# Side-chain chemistry of an antibody Fv against an anti-sigma F factor antagonist

A surface that mixes acidic and basic side chains poses a problem of placement: a charge that complements one residue may repel its neighbour. The site considered here, on the anti-sigma F factor antagonist from Clostridia, is such a surface, with small nonpolar patches among its charges.

Target sequence: MRHERLRDAVVVYLQGELDHHCAQGVRREMDALIEDRRVKTLIIDMEDMAFMDSSGIGVILGRYRALRERGGRVQVRRMNRQVRRVFNLSGMGQIIEVIDG

Starting Fv: VH: QVQLVQSGAEVKKPGASVKVSCKASGYTGTNNHMHWVRQAPGQGLEWMGRIRSDDGETKYAPRLQDRVTMTRDTSTSTVYMELSSLRSEDTAVYYCARLSDRPDSPEAVWGQGTTVTVSS VL: DVVMTQSPLSLPVTLGQPASISCKSSQSYPEVVSLLQINWFQQRPGQSPRRLIYKADNRDSGVPDRFSGSGSGTDFTLKISRVEAEDVGVYYCMQGRNEIDTFGQGTRLEIK

Here is the predicted structure of the unmutated complex.
């Protein structure tokens, strides 16, 4: 999983699919990145992501809860139509900011 | 390495439409954005819109939203931009561009440009 | 709509001297968002544009280290530490808020 540090944020670049087969791996990598307590924001970039299911929602929500406990946040950007539909139906748009652009 | 090859120059009359193609080779991603940018003679760059190659979803500049349509053909790795109800001020060079900012593989590639001339 | 305002619009420079181009956004960005969305392009005479800088301060592949970007909030800057003859052209900043990209008006760099 590609990533970079931008100030107090970490940007992760997902690709392919986020489903039950790869969810644990992605979860572990994101958890390792946010172990650094200086990280206040996790930005999830989905430009290269084709598909997401409810396992993917769980990964995102779990990181939201972990960062929320220490005053941090999760943001997402560049979803395709399928991924955005799943994200919206989950209700996560109420608590996770979408960065358009 | 990605290369973008555009269709040839077009001469059109006011009120007509033009459809410009942009064929990608060396394409490695499935979900990349393709951008269209135009430049009227002696003027700056104007962003027209973008299309996602994976699902064909589009975003258009508000000024052009009513006249521009972008489509793609995934089997040929080709993106199309169609501009309708042409006016003389649409005379410009039209570019397609791929503008990836991935941290270990940034990639910015522009097509060679397609001149569209609108004259009565 | 976000307006990107460049200054100067015309920039005559002596070979070997520094150059600086300003780009101001009509809307403020949180610092991290500005880093993600600000790009700089060069267009040499008769050529397609070329990206120089992405994410406000990252040089694209093959761009000489005399080019640098900086800024945050509303104010962004492209600097050329020592202008060379090949740097003649028009320079554009661009931003991408709400997935609507907007270019500045361009800055024409010329050798005195």

HC and LC mark the binder's heavy and light chains, each numbered sequentially. Every trial is compared with the working design, the best variant up to that point. All structures and binding outcomes are computed predictions, and none comes from an experiment.

## 1. HC p.Arg52Gln

Due to HC p.Arg52Gln, the predicted interaction is severely undermined. In CDR-H2, the arginine hydrogen-bonds to the backbone of target Glu47 and rests against target Asn80. The shorter, neutral glutamine may be unable to do both, although the variant has no reliable model.

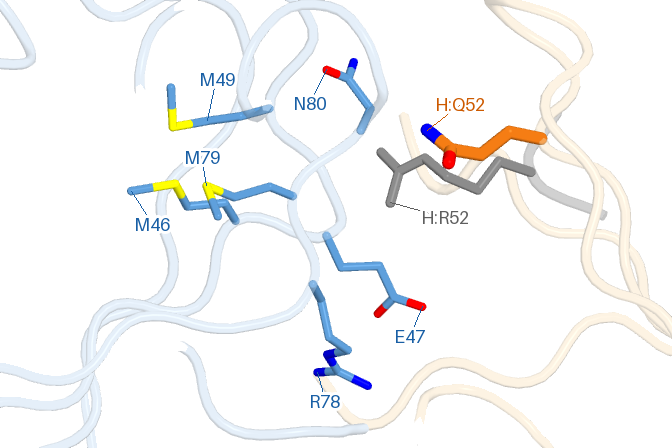
HC p.Arg52Gln, with the old side chain in gray, the new in orange, and target residues including Glu47 and Asn80 in blue. Throughout, dashed lines are the polar contacts of just the one model drawn; only those that persist from model to model count as bonds in the text.

## 2. HC p.Arg102Gln and LC p.Leu36Asp

Should the binder carry HC p.Arg102Gln and LC p.Leu36Asp, its affinity is expected to fall. The CDR-H3 arginine forms a salt bridge with target Asp48, despite lying near target Arg2, and the CDR-L1 leucine contacts target Leu6 and Arg77. Losing either the charge pair or the nonpolar contact could be responsible, but the new geometry is uncertain.

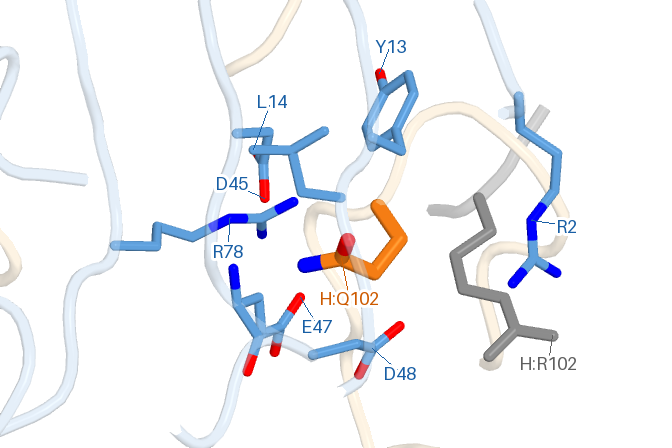
HC p.Arg102Gln overlaid on the earlier pose, near target Arg2 and Asp48.

## 3. LC p.Lys55Tyr

Once LC p.Lys55Tyr is introduced, binding is expected to decrease sharply. This CDR-L2 lysine pairs with target Glu4 and hydrogen-bonds to target Tyr13. The variant cannot be placed with confidence, but a bulky, neutral ring is presumably a poor substitute for an amine serving both partners.

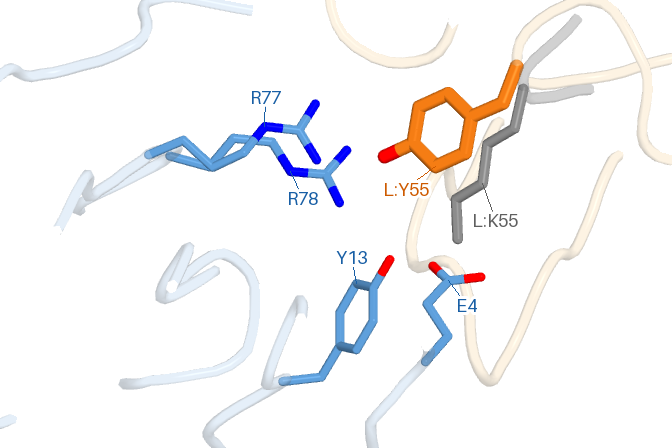
LC p.Lys55Tyr overlaid on the earlier pose, near target Glu4 and Tyr13.

## 4. HC p.Pro103Ile and LC p.Asn98Gln

It seems that HC p.Pro103Ile and LC p.Asn98Gln together are highly unfavorable to predicted binding. The CDR-H3 proline lies against target Glu4 and Tyr13, and the CDR-L3 asparagine against target Asp100. Removing proline may loosen its loop, but no dependable complex emerges and the swaps' effects cannot be separated.

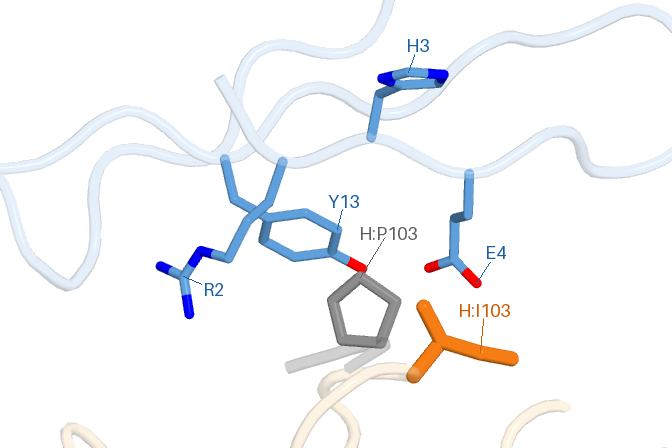
HC p.Pro103Ile beside target Glu4 and Tyr13.

## 5. HC p.Asn31Asp

The swap here is HC p.Asn31Asp: predicted binding holds. The CDR-H1 asparagine only grazes target Glu47 and Asp48. Aspartate brings a like charge near Glu47, apparently at little cost in this peripheral position. The working design keeps asparagine.

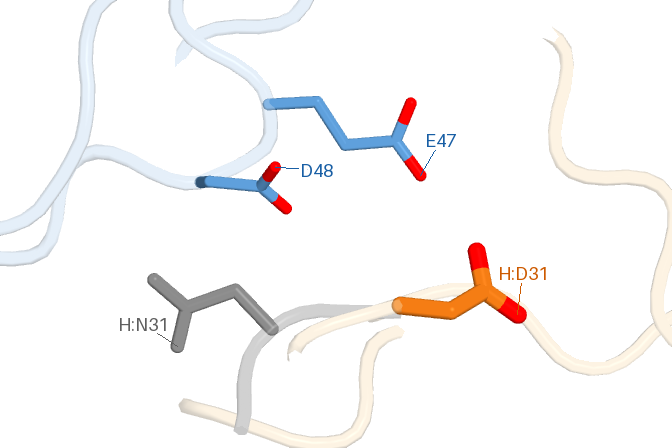
HC p.Asn31Asp near target Glu47 and Asp48, with the old binder overlaid on the new pose.

## 6. HC p.His33Tyr

Due to HC p.His33Tyr, the modelled interaction is reinforced. The CDR-H1 histidine touches and hydrogen-bonds to target Glu47; tyrosine gives up that bond but lies against both Glu47 and target Arg78. HC Arg52 also gains packing against Glu47 and a hydrogen bond to the backbone of target Met46. The larger ring probably fills this space better, and it enters the working design.

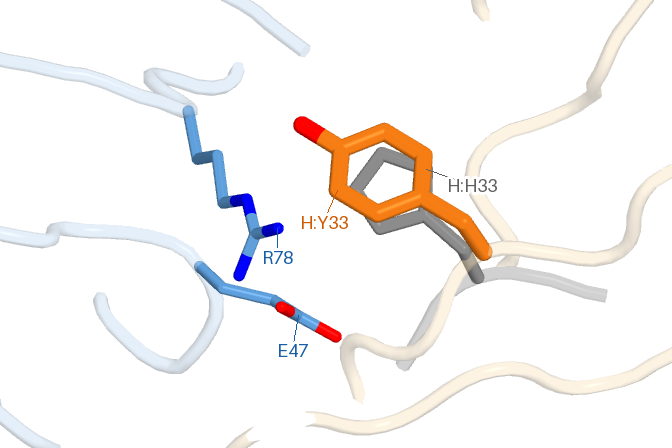
HC p.His33Tyr beside target Glu47 and Arg78.

## 7. HC p.Glu57Ile

Should the binder carry HC p.Glu57Ile, its computed affinity falls. The CDR-H2 glutamate contacts target Arg81 and forms a salt bridge with target Arg84. Isoleucine touches target Asn80 and Arg81 but cannot pair charges, and HC Asp54 loses its hydrogen bond to Asn80. A new bridge from LC Glu99 to Arg84 appears insufficient to compensate.

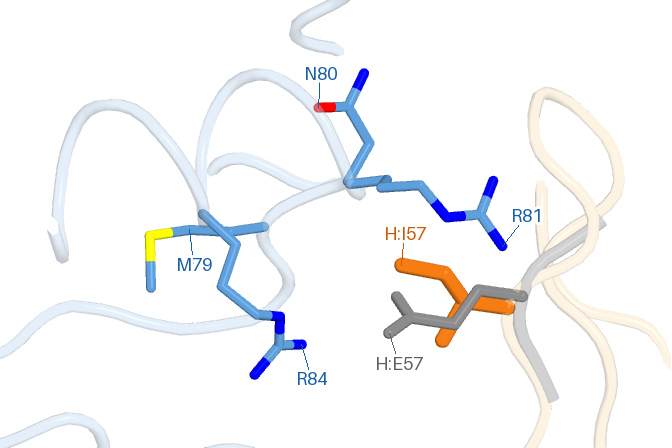
HC p.Glu57Ile with target Asn80, Arg81 and Arg84.

## 8. HC p.Asn32Leu and LC p.Lys55His

Once HC p.Asn32Leu and LC p.Lys55His are combined, binding is expected to decrease. In CDR-H1, leucine turns a marginal contact with target Glu47 into packing. Histidine and LC Asn58 hydrogen-bond to target Glu4, but lysine's salt bridge and its bond to target Tyr13 disappear. That loss is a plausible cause, though neither swap is tested alone.

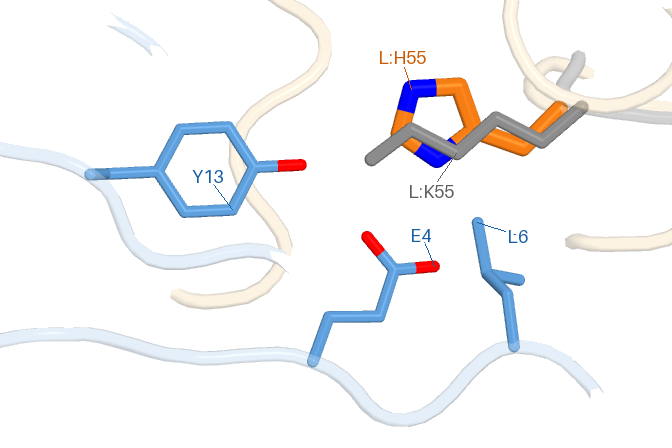
LC p.Lys55His with target Glu4, Leu6 and Tyr13.

## 9. HC p.Ser100Arg

It seems that HC p.Ser100Arg, placed in the working design, is favorable to predicted binding. The CDR-H3 serine makes no lasting contact, whereas arginine forms salt bridges with target Glu47 and Asp48. Its length and positive charge likely suit these adjacent carboxylates. The swap is carried forward.

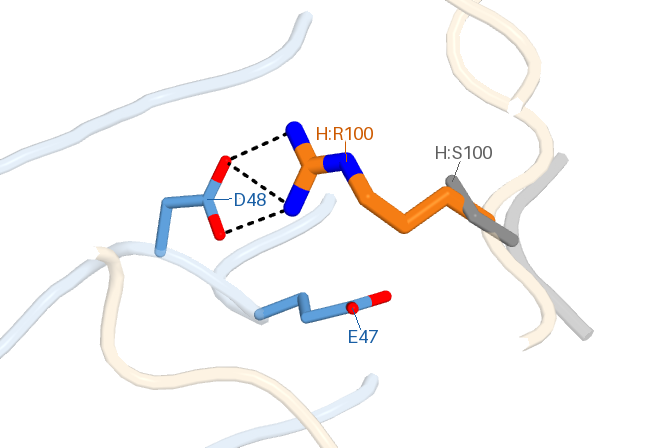
HC p.Ser100Arg beside target Glu47 and Asp48.

## 10. HC p.Glu57Tyr

This trial concerns HC p.Glu57Tyr: predicted binding worsens. Tyrosine leans on target Arg84, giving up glutamate's salt bridge there and its contact with target Arg81. As with isoleucine, packing seems unable to replace the charge.

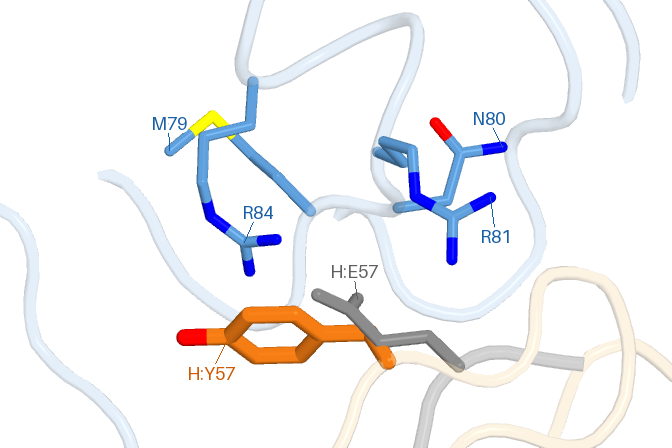
HC p.Glu57Tyr near target Arg81 and Arg84.

## 11. HC p.Asp54Gln

With HC p.Asp54Gln, the modelled interaction is essentially undisturbed. Both side chains hydrogen-bond from CDR-H2 to target Asn80, suggesting that polarity matters more than charge here. HC Tyr33 and HC Arg52 lose contacts with target Arg78, and HC Glu57 with target Arg81, without evident penalty. Aspartate is retained.

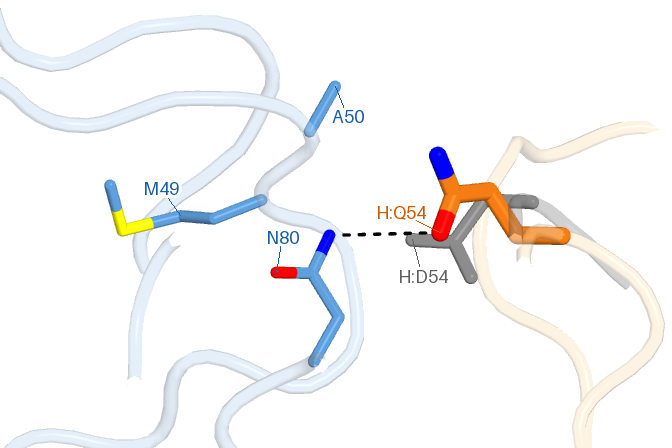
HC p.Asp54Gln with target Met49, Ala50 and Asn80.

## 12. HC p.Arg102Asp and LC p.Asn98Gln

Should the binder carry HC p.Arg102Asp and LC p.Asn98Gln, its affinity is predicted to fall steeply. The arginine now contacts target Tyr13 and pairs with target Asp48, while the asparagine merely brushes target Asp100. Reversing the charge beside Asp48 is the likelier cause, but the swaps are not isolated and the variant's placement is unresolved.

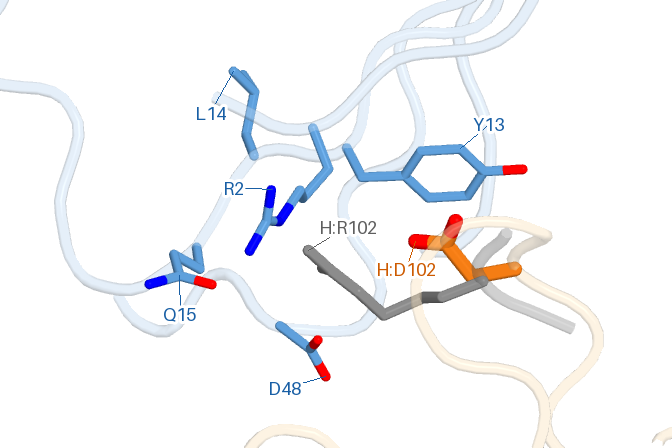
HC p.Arg102Asp overlaid on the earlier pose, near target Tyr13 and Asp48.

## 13. LC p.Glu31Asp

Once LC p.Glu31Asp is introduced, binding is expected to stay about level. The shortened CDR-L1 acid trades a salt bridge with target Arg7 for one with target Arg73. Elsewhere, HC Asp101 pairs with target Arg77 and LC Val32 meets target Ile43, while LC Glu99 nears the like charge of target Asp100. These shifts may balance, and the swap is not kept.

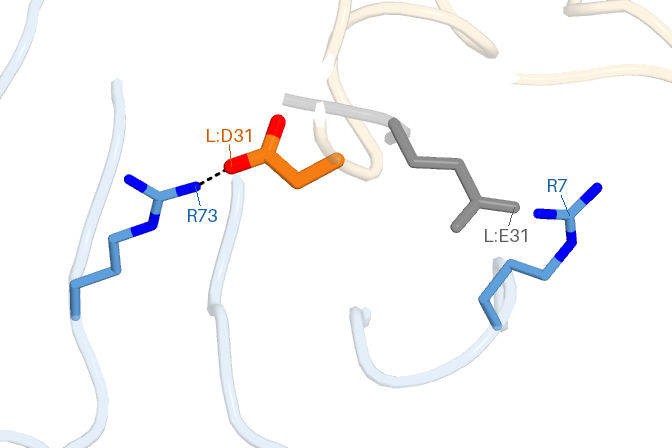
LC p.Glu31Asp with target Arg7 and Arg73.

## 14. HC p.Glu57Leu and HC p.Asp104Phe

It seems that HC p.Glu57Leu with HC p.Asp104Phe is unfavorable to computed binding. Leucine still touches target Arg81, and the CDR-H3 phenylalanine target Arg2, but the salt bridges to target Arg84 and Arg2 are lost. Either loss could matter. LC Glu99 takes up Arg84, though it also approaches the acidic target Asp100.

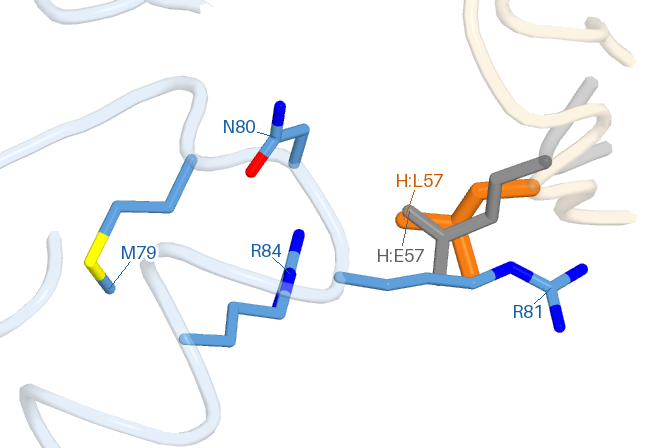
HC p.Glu57Leu near target Arg81 and Arg84.

## 15. HC p.Asp55Glu and HC p.Glu57Tyr

The swaps here are HC p.Asp55Glu and HC p.Glu57Tyr: predicted binding worsens greatly. The lengthened CDR-H2 acid keeps its hydrogen bond to the backbone of target Arg81 and adds contacts there, but tyrosine holds neither Arg81 nor target Arg84. Packing is also lost between HC Tyr33 and target Arg78, and between HC Arg52 and target Glu47. The drop exceeds that for tyrosine alone, perhaps because the pair shifts the loop.

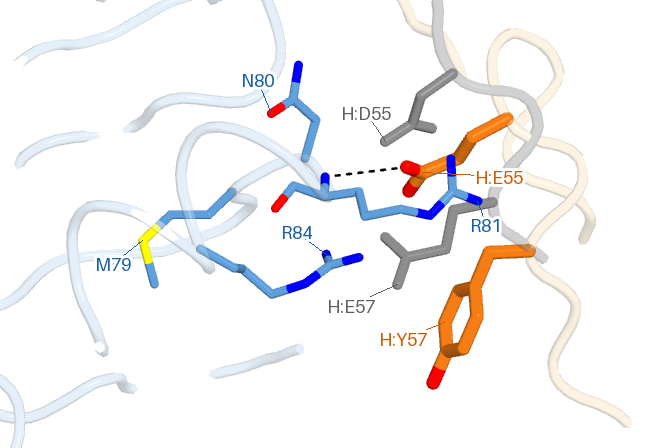
HC p.Asp55Glu and HC p.Glu57Tyr with target Asn80, Arg81 and Arg84.

## 16. LC p.Lys55Asn

Due to LC p.Lys55Asn, the predicted interaction is strongly undermined. Asparagine scarcely reaches lysine's partners, target Glu4 and Tyr13. New links from HC Asp101 to target Arg77 and LC Asn98 to target Asp100 do not compensate. Alongside tyrosine and histidine, this suggests a need for a long, positively charged side chain.

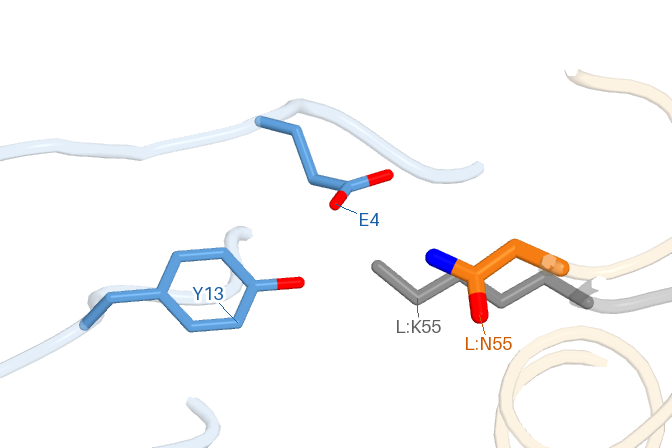
LC p.Lys55Asn near target Glu4 and Tyr13.

## 17. HC p.Tyr33Phe and LC p.Gly96Leu

Should the binder carry HC p.Tyr33Phe and LC p.Gly96Leu, its affinity is expected to rise. Phenylalanine preserves the packing against target Glu47 and Arg78, so the hydroxyl appears dispensable. In CDR-L3, glycine skims target Asp100 and leucine has no persistent target contact. The contacts do not explain the gain, and neither swap can be credited alone. Both join the working design.

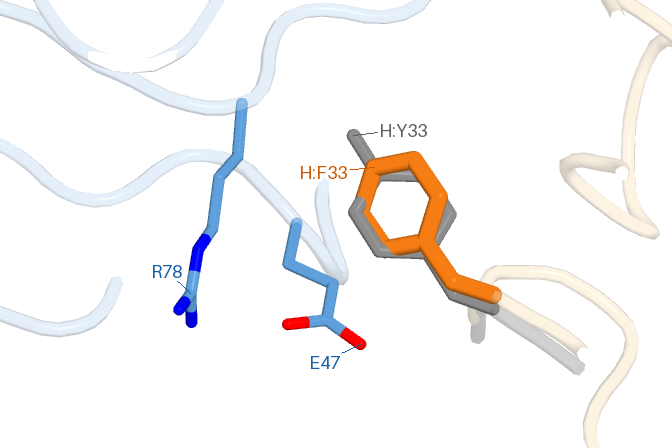
HC p.Tyr33Phe beside target Glu47 and Arg78.

## 18. HC p.Pro103Ser

Once HC p.Pro103Ser is introduced, binding is expected to decrease sharply. Proline rests against target Tyr13, and the serine variant yields no trustworthy arrangement. Consistent with the isoleucine variant, the ring may both supply packing and restrain CDR-H3.

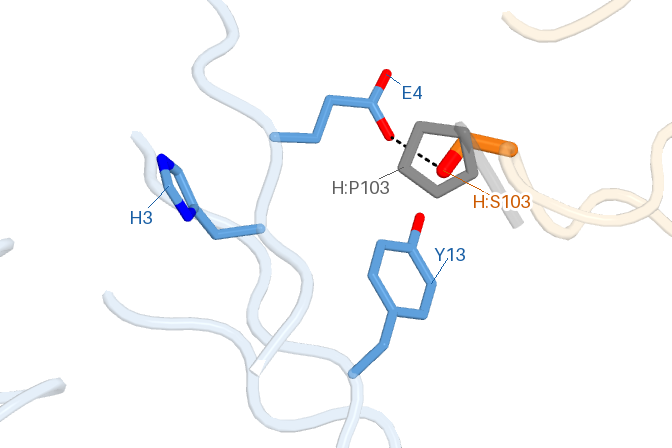
HC p.Pro103Ser with target His3, Glu4 and Tyr13.

## The final design and what the target asks of a binder

The best design overall comes from trial 17 and carries HC p.His33Phe, HC p.Ser100Arg and LC p.Gly96Leu relative to the start. It is predicted to bind far better than the starting Fv, with a confidently modelled interface.

Final Fv: VH: QVQLVQSGAEVKKPGASVKVSCKASGYTGTNNFMHWVRQAPGQGLEWMGRIRSDDGETKYAPRLQDRVTMTRDTSTSTVYMELSSLRSEDTAVYYCARLRDRPDSPEAVWGQGTTVTVSS VL: DVVMTQSPLSLPVTLGQPASISCKSSQSYPEVVSLLQINWFQQRPGQSPRRLIYKADNRDSGVPDRFSGSGSGTDFTLKISRVEAEDVGVYYCMQLRNEIDTFGQGTRLEIK

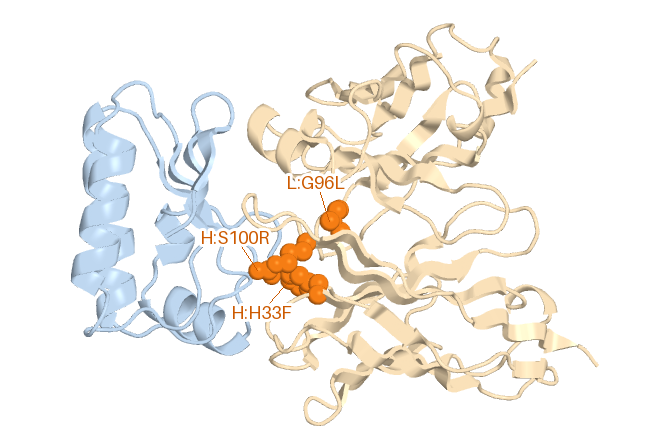
The final complex, with the target in pale blue, the binder in pale orange and side chains that differ from the start as orange spheres.

The predictions favor long, basic side chains facing the target's acids: HC Arg100 and HC Arg102 at the Glu47 and Asp48 patch, and LC Lys55 at Glu4 and Tyr13. They also favor HC Arg52 against the target backbone and an acid at HC 57 opposite target Arg84. For packing, they prefer phenylalanine or tyrosine at HC 33, across target Glu47 and Arg78, and proline at HC 103, against target Tyr13. HC Asp55, HC Asp104 and LC Leu36 seem worth keeping, though they are varied only in paired swaps.

HC 31, HC 54 and LC 31 tolerate the polar swaps tried. The predictions argue against trading a salt bridge for packing alone, shortening or neutralizing the basic anchors, and replacing the proline at HC 103.